Researcher: The surface this nanobody covers is an arginine-rich patch of helices, strands and loops on actinorhodin polyketide dimerase from Streptomyces coelicolor.

The target sequence is: MAADQGMLRDAMARVPAGVALVTAHDRGGVPHGFTASSFVSVSMEPPLALVCLARTANSFPVFDSCGEFAVSVLREDHTDLAMRFARKSADKFAGGEFVRTARGATVLDGAVAVVECTVHERYPAGDHIILLGEVQSVHVEEKGVPAVYVDRRFAALCSAAGACPSATGRGVPAHAG

The starting nanobody is: EVQLVESGGGVVQPGGSLRLSCAASGFTFSDHYMSWVRQAPGKGPEWVSSISDSGGSTLYADSVKGRFTISRDNSKNTLYLQMNSLRPEDTALYYCARDFLEGSEGGFDYSSQGTLVTVSS

Computed backbone of the complex, before any changes:
Amino acid sequence: MAADQGMLRDAMARVPAGVALVTAHDRGGVPHGFTASSFVSVSMEPPLALVCLARTANSFPVFDSCGEFAVSVLREDHTDLAMRFARKSADKFAGGEFVRTARGATVLDGAVAVVECTVHERYPAGDHIILLGEVQSVHVEEKGVPAVYVDRRFAALCSAAGACPSATGRGVPAHAG
Amino acid sequence: EVQLVESGGGVVQPGGSLRLSCAASGFTFSDHYMSWVRQAPGKGPEWVSSISDSGGSTLYADSVKGRFTISRDNSKNTLYLQMNSLRPEDTALYYCARDFLEGSEGGFDYSSQGTLVTVSS
């Protein structure tokens, strides 16, 4: 017997997650992307990571056939961008926030981290696919504070002592203590 | 219990206007991004518009951009959709939904009956 889907959705909502934009180019060189809370490290040798993509996504045909994809980990102040890429709007890339890497990927400028992958394997997974990538390039931004999504909202990172650092700009990182 | 109750639908001629409302209860409305989603007869759900928790940012599907305006009043726990220049293809059952990042493209919580909009001559 299958679990109640509503209860599964409620349980997964309680799991804190990072948020990333996953991007790839179609055959015409046009960028496409989606928002993921499913970015997971899989292996260090070989270096592998995965994301999951719904079969109903407008970008699915691109990711089903692409040879490469990139993952841009979002900052806490990227919440509007996360929602933009979670919707079926045609103008996802219109804002000027994106740059091309030396490998030719379109990625978010100023992301907390950027991971560029070649597609290692795709696995059918019910109403999604699992997109497993071999990591070819990594950039980590030393100062960014990552976005956190939990309980169906974006949340601030606080210290283990329960104190939250100031959220007014980049004065005090949440994890500096 | 989470409740979303839509109202304001009806029958209107092409070019007309309607204003939809969505009354929310059972959760902290001001903590959530909200969306309008519609479902035409015999078709799957179609995202229409989203608004940030504060109301400061909005997004629209290309098919409604320039004609529809999403807004919210957090003091009244109410979401709105102003629909102008209505077309026959806007005919659908309209739902308000909490806007979630679930899976790869987010998700919507459709816990209500919706409100029917019919655009016909």

Modeller: All the structures and binding effects here are predicted by computation, with none measured in a laboratory. Numbering runs sequentially along each chain, without an antibody scheme. Each mutant is made from, and compared with, the incumbent, meaning the best design so far.

Researcher: Tag the prediction for the R98D mutant: better, worse or tie.

Modeller: Worse. Binder Arg98 sits near target Arg152, so swapping it for an acid might seem to turn repulsion into attraction. Yet the mutant has no reliable docked position, leaving no contacts to explain the result. Arg98 stays.

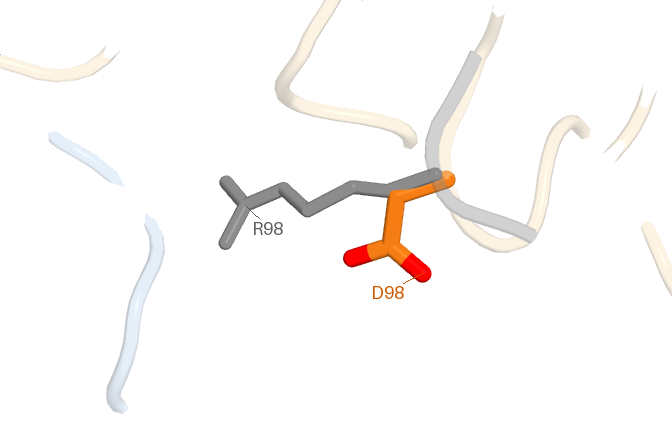
R98D, with the old binder overlaid on the new pose, the old side chain gray and the new one orange; target residues, blue in these close-ups, are too distant to appear. These views use one predicted model apiece and draw its polar contacts as dashes; the description keeps to bonds found in a majority of the models.

Researcher: How is predicted binding affected by L59K?

Modeller: Negatively. Binder Leu59 rests against target Met83 and Arg84, and with lysine the nanobody cannot be placed with confidence. Losing leucine's nonpolar fit is a plausible cause, perhaps compounded by a positive charge beside that arginine.

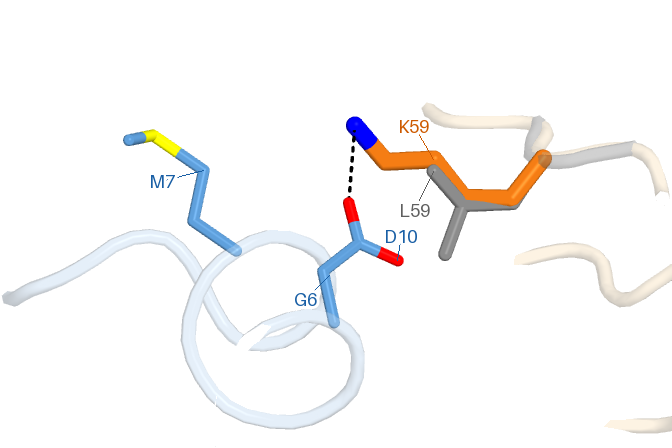
L59K, with the old binder overlaid on the new pose and target Gly6, Met7 and Asp10 drawn.

Researcher: Pick the word for the L59V mutant's expected binding: stronger or weaker?

Modeller: Weaker, and its docking is uncertain. Valine keeps the position nonpolar but is shorter and branches nearer the backbone, so it may fail to reach target Met83 and Arg84 as leucine does.

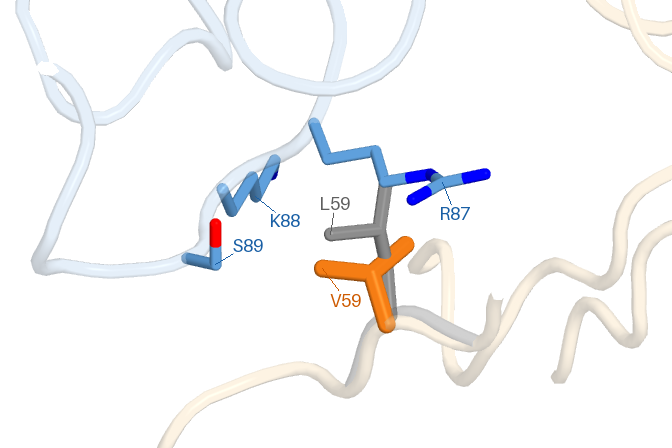
L59V, with the old binder superimposed on the new pose, alongside target Arg87, Lys88 and Ser89.

Researcher: True or false: S50V is predicted to boost affinity for the target.

Modeller: False; predicted affinity goes down. Binder Ser50 hydrogen-bonds to target Arg87, whereas the mutant finds no convincing pose. Valine is bulkier and has no hydroxyl, which probably suits the arginine's charged tip poorly.

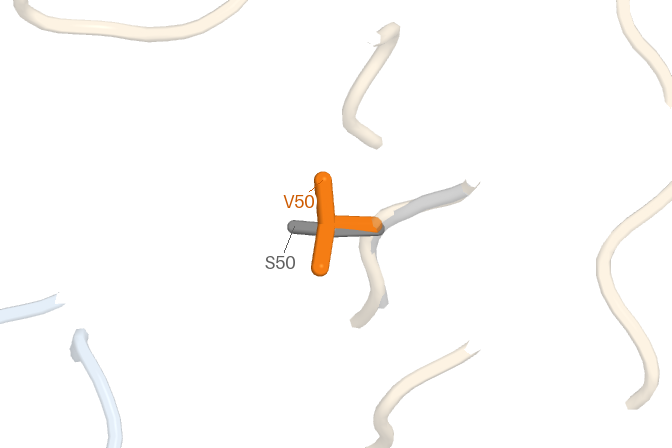
S50V, with the old binder overlaid on the new pose and no target residue near enough to draw.

Researcher: Is L59E predicted to be better, worse or a tie?

Modeller: Worse. Glutamate could in principle pair with target Arg84, but no dependable arrangement replaces leucine's packing there and on Met83. With lysine and valine also losing, leucine's size and nonpolar character both appear to matter.

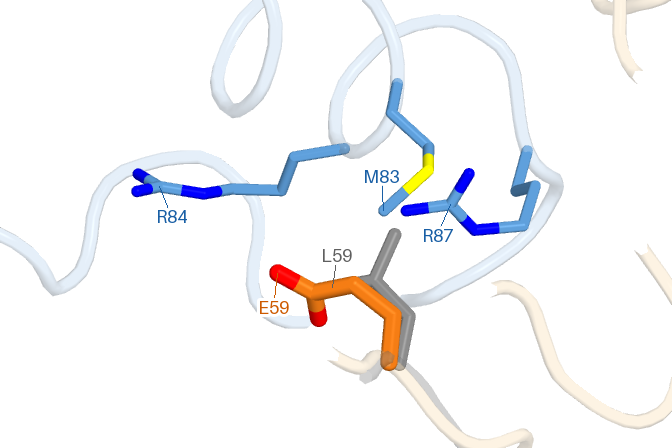
L59E, shown with target Met83, Arg84 and Arg87.

Researcher: How does E105Q affect modelled binding?

Modeller: Negatively. Binder Glu105 lies against target Ala57, and its backbone hydrogen-bonds to target Arg87. Glutamine could seemingly do both, yet the mutant's placement is unreliable. The negative charge may matter on this basic surface, though those contacts don't show it.

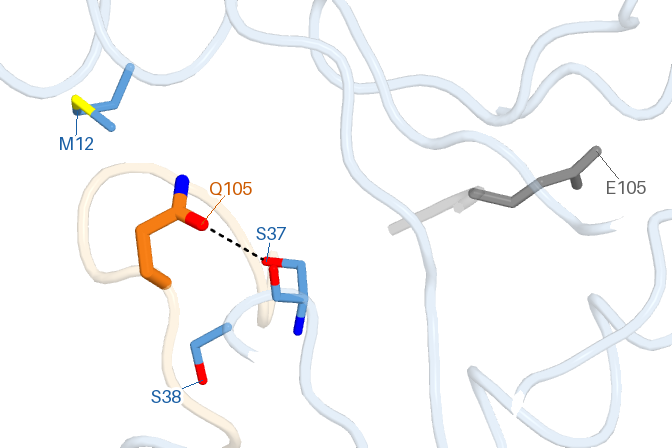
E105Q, with the old binder overlaid on the new pose and target Met12, Ser37 and Ser38 drawn.

Researcher: Stronger or weaker: which describes the D31E mutant's predicted binding?

Modeller: Stronger, and it becomes the incumbent. Binder Asp31, in the first binding loop, touches target Arg153 and forms a salt bridge with it. Glu31 keeps the bridge using a side chain one carbon longer. No new contact accounts for the gain.

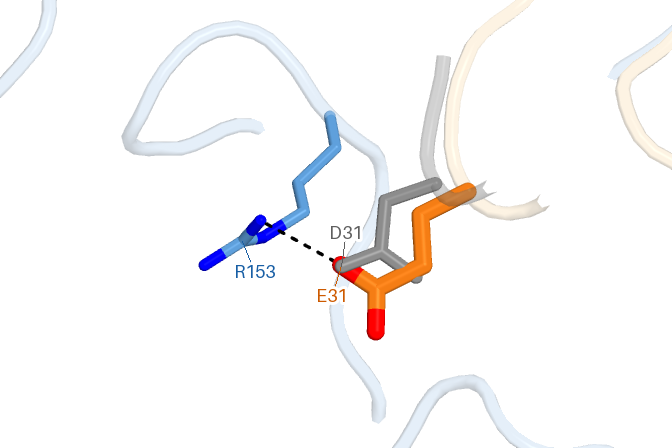
D31E, shown with target Arg153.

Researcher: True or false: Y33S raises computed affinity.

Modeller: False; computed affinity falls sharply. Binder Tyr33 hydrogen-bonds to target Thr79 and Asp80 while lying against Met83 and Phe154. The serine mutant has no trustworthy pose. Serine retains a hydroxyl, but presumably the ring is needed both to pack and to carry that hydroxyl to its partners.

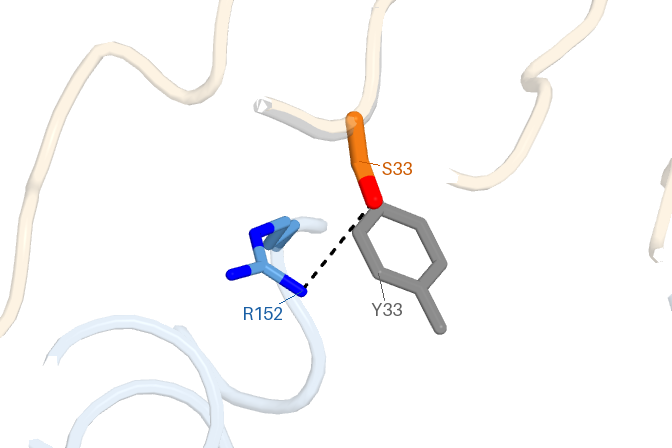
Y33S, with the old binder superimposed on the new pose and target Arg152 drawn.

Researcher: Tag the E102S prediction as better, worse or tie.

Modeller: Better, so E102S joins D31E in the incumbent. Binder Glu102, in the third binding loop, leans on target Arg9 and forms a salt bridge with it, while Ser102 makes no lasting contact with the target. The contacts don't explain the improvement, but it suggests that a salt bridge need not be a net benefit.

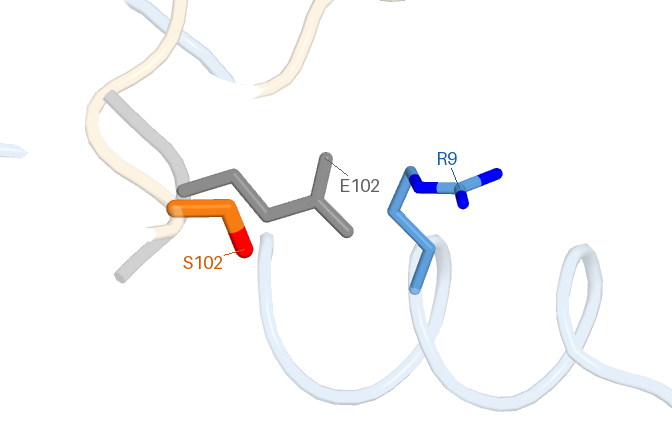
E102S, shown with target Arg9.

Researcher: How is expected binding affected by the reversal E31D?

Modeller: It isn't, really, so Glu31 stays. Either acid touches target Arg153 and pairs with its charge. Elsewhere, binder Tyr33 gains a hydrogen bond to target Arg170, while binder Leu59 loses contact with target Arg84. Glutamate's earlier advantage does not show in this background.

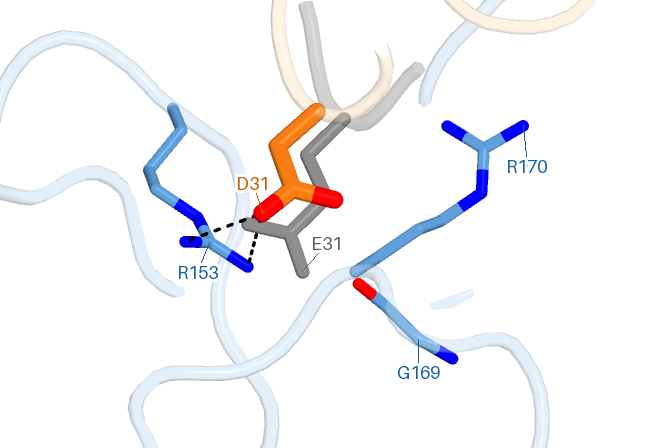
E31D, shown with target Arg153, Gly169 and Arg170.

Researcher: Is the E31W mutant's modelled binding stronger or weaker?

Modeller: Weaker. Tryptophan still touches target Arg153, reaches Gly171 and Val172, and hydrogen-bonds to the Gly171 backbone. However, the salt bridge goes, as does the packing of binder His32 on target Arg152 and of binder Leu59 on target Met83. The bulky ring may win its contacts at the expense of the wider fit.

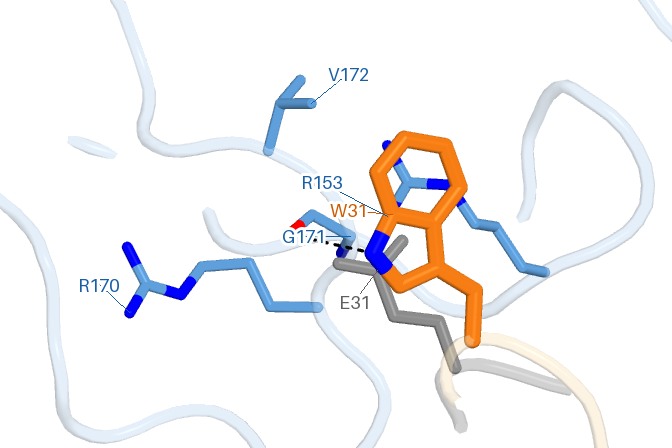
E31W, shown with target Arg153, Arg170, Gly171 and Val172.

Researcher: True or false: F100Q would boost predicted affinity.

Modeller: False; predicted affinity drops. Binder Phe100 lies against target Arg9 and Arg152. Glutamine still touches both and adds hydrogen bonds to Arg152 and the Arg9 backbone, while binder Leu59 leaves target Met83. A flat aromatic face may suit these arginines better than an amide, which must shed water to make its bonds.

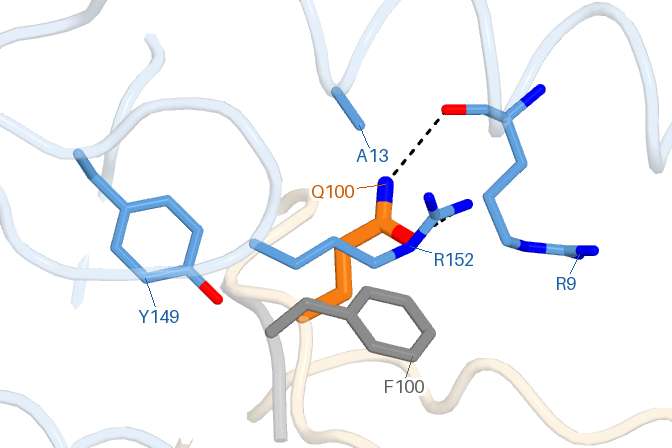
F100Q, shown with target Arg9, Ala13, Tyr149 and Arg152.

Researcher: Better, worse or tie: what is predicted for E105W?

Modeller: Worse, by a wide margin. Binder Glu105 sits against target Ala57, and with tryptophan no credible docking emerges. Like glutamine, it removes the charge, and its added bulk may explain the larger loss.

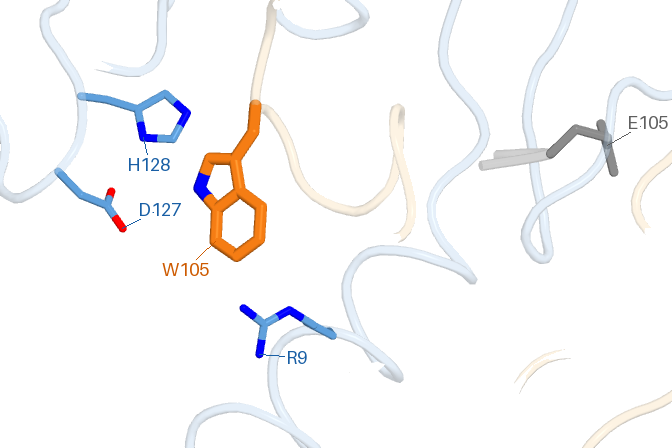
E105W, with the old binder overlaid on the new pose and target Arg9, Asp127 and His128 drawn.

Researcher: How does the G106D mutation affect computed binding?

Modeller: Positively, and it is carried into the incumbent. Binder Gly106 makes a backbone-to-backbone hydrogen bond with target Ala86, whereas Asp106 forms a salt bridge with target Lys88. Binder His32 and Gly103 also gain hydrogen bonds to the backbones of target Arg152 and Ala54, respectively. Giving the lysine an acidic partner probably contributes.

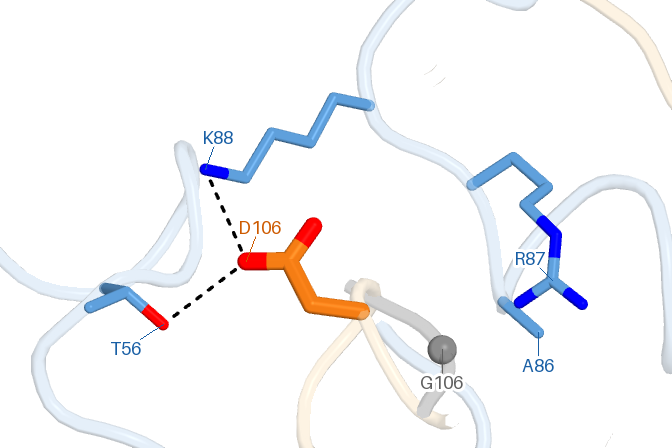
G106D, shown with target Thr56, Ala86, Arg87 and Lys88.

Researcher: Choose a word for the L101M mutant's predicted binding: stronger or weaker?

Modeller: Weaker. Binder Leu101 nestles among target Val19, Thr35, Tyr149 and Phe154. Methionine gives up Val19 and adds target Ala82, Met83 and Ala86, while the salt bridge from binder Asp53 to target Arg170 disappears. Branched leucine may fit this largely nonpolar site better than a flexible chain that touches more of it.

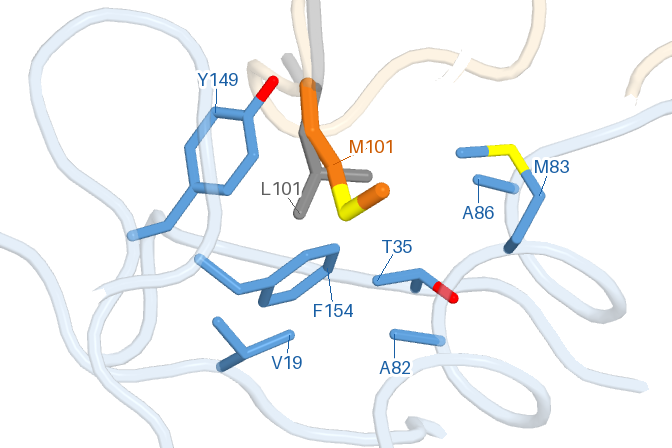
L101M, shown with target Val19, Thr35, Ala82, Met83, Ala86, Tyr149 and Phe154.

Researcher: True or false: S104Y is expected to increase affinity.

Modeller: False; expected affinity declines. Binder Ser104 only grazes target Ala54, Thr56 and Ala57. Tyrosine instead meets target Met12, and its backbone hydrogen-bonds to target His128. The nanobody shifts, separating its His32 from target Arg152 and its Tyr33 from target Phe154. There may be too little room for a ring in the incumbent's pose.

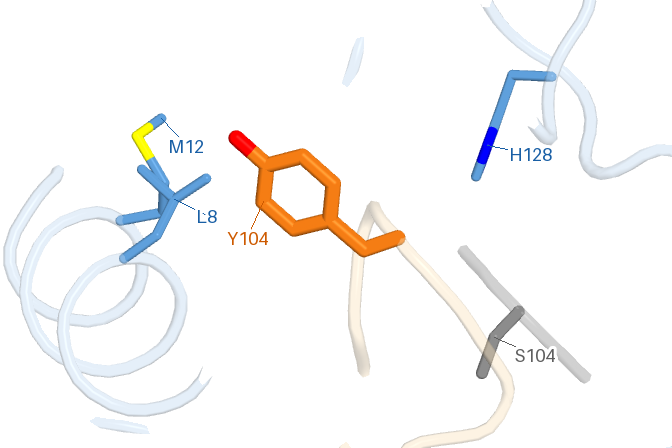
S104Y, with the old binder superimposed on the new pose, alongside target Leu8, Met12 and His128.

Researcher: Which tag fits the S57K prediction: better, worse or tie?

Modeller: Worse. Binder Ser57 hydrogen-bonds to target Asp80. Despite its opposite charge, lysine merely rests against that aspartate without a salt bridge, and binder Tyr33 loses its hydrogen bond to target Thr79. A short hydroxyl seems to match the spacing better.

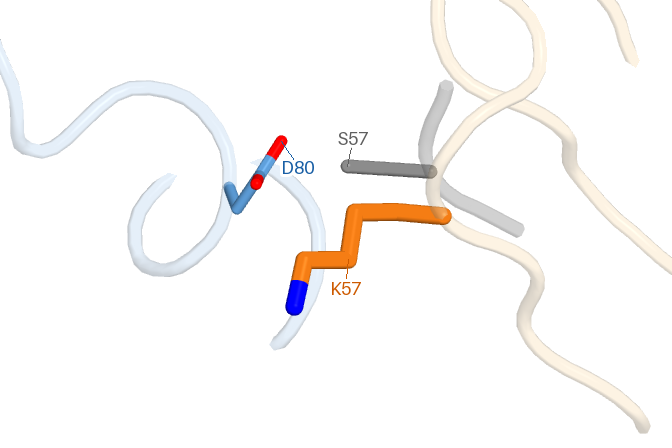
S57K, shown with target Asp80.

Researcher: With Asp106 now in the binder, how is predicted binding affected by E31D?

Modeller: Hardly at all, and the incumbent stands. Aspartate still touches target Arg153 but lacks glutamate's salt bridge. Another appears between binder Lys65 and target Asp91, which might compensate.

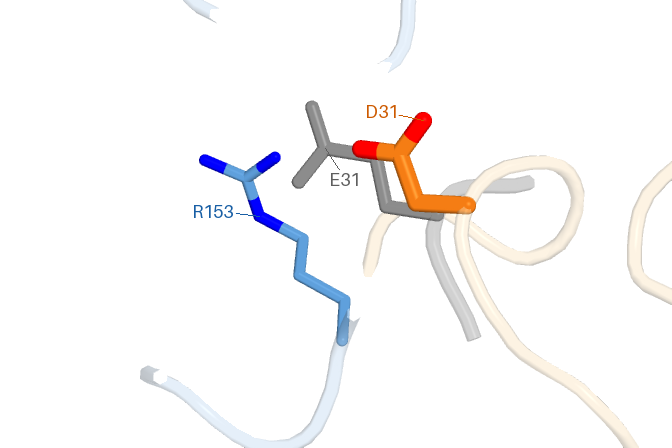
E31D, shown with target Arg153.

Researcher: Is computed binding stronger or weaker for the E31Q mutant?

Modeller: Neither; about equal, so Glu31 is kept. Glutamine stays against target Arg153 and replaces the salt bridge with a hydrogen bond. Binder Lys65 pairs with target Asp91, while binder Asp53 parts from target Arg170. A modestly sized polar residue appears sufficient here, even without a charge.

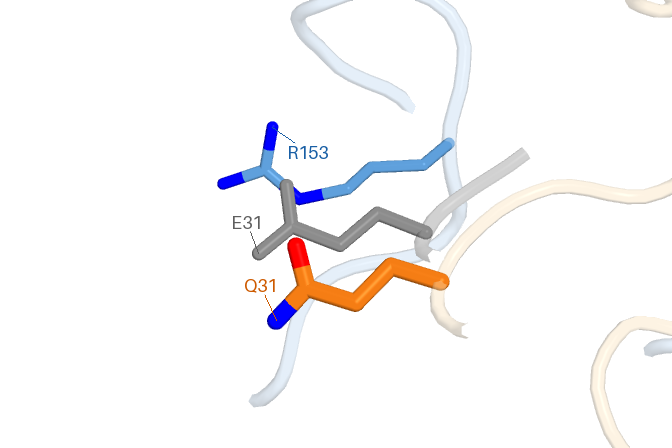
E31Q, shown with target Arg153.

Researcher: Which design comes out best overall?

Modeller: D31E+E102S+G106D, which is predicted to bind far better than the starting nanobody, with moderate confidence in its modelled interface.

Its sequence is: EVQLVESGGGVVQPGGSLRLSCAASGFTFSEHYMSWVRQAPGKGPEWVSSISDSGGSTLYADSVKGRFTISRDNSKNTLYLQMNSLRPEDTALYYCARDFLSGSEDGFDYSSQGTLVTVSS

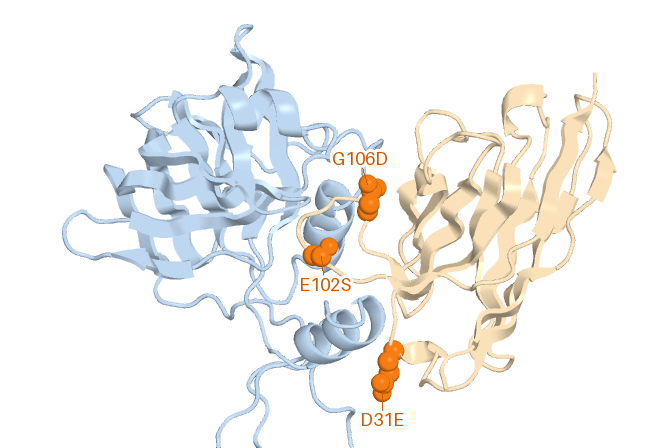
The whole final complex, with the target pale blue, the binder pale orange and the side chains of D31E+E102S+G106D as orange spheres.

Researcher: What does this target want from a binder?

Modeller: The predictions favor well-fitted nonpolar contacts, together with acids facing the target's basic residues. For packing, they favor binder Tyr33 against target Met83 and Phe154, Leu59 against target Arg84, Phe100 against target Arg9 and Arg152, and Leu101 among target Val19, Thr35, Tyr149 and Phe154. Small hydroxyls are preferred at binder positions 50 and 57, for target Arg87 and Asp80.

Among the binder's acids, they favor Glu105 and Asp106, which pair with target Lys92 and Lys88 in the final model. Binder Asp53, Asp99 and Asp109 also form salt bridges, though no mutant tests them. Binder position 31, facing target Arg153, accepts glutamate, aspartate or glutamine in the final background, and position 102 does better with serine than glutamate.

The predictions discourage bulky rings at binder positions 31, 104 and 105, removing the rings at 33 and 100, and even the conservative swaps L59V and L101M. They also caution against choosing by charge alone, since R98D, L59E and S57K each offer a nearby target residue its opposite charge, and each is predicted to weaken binding.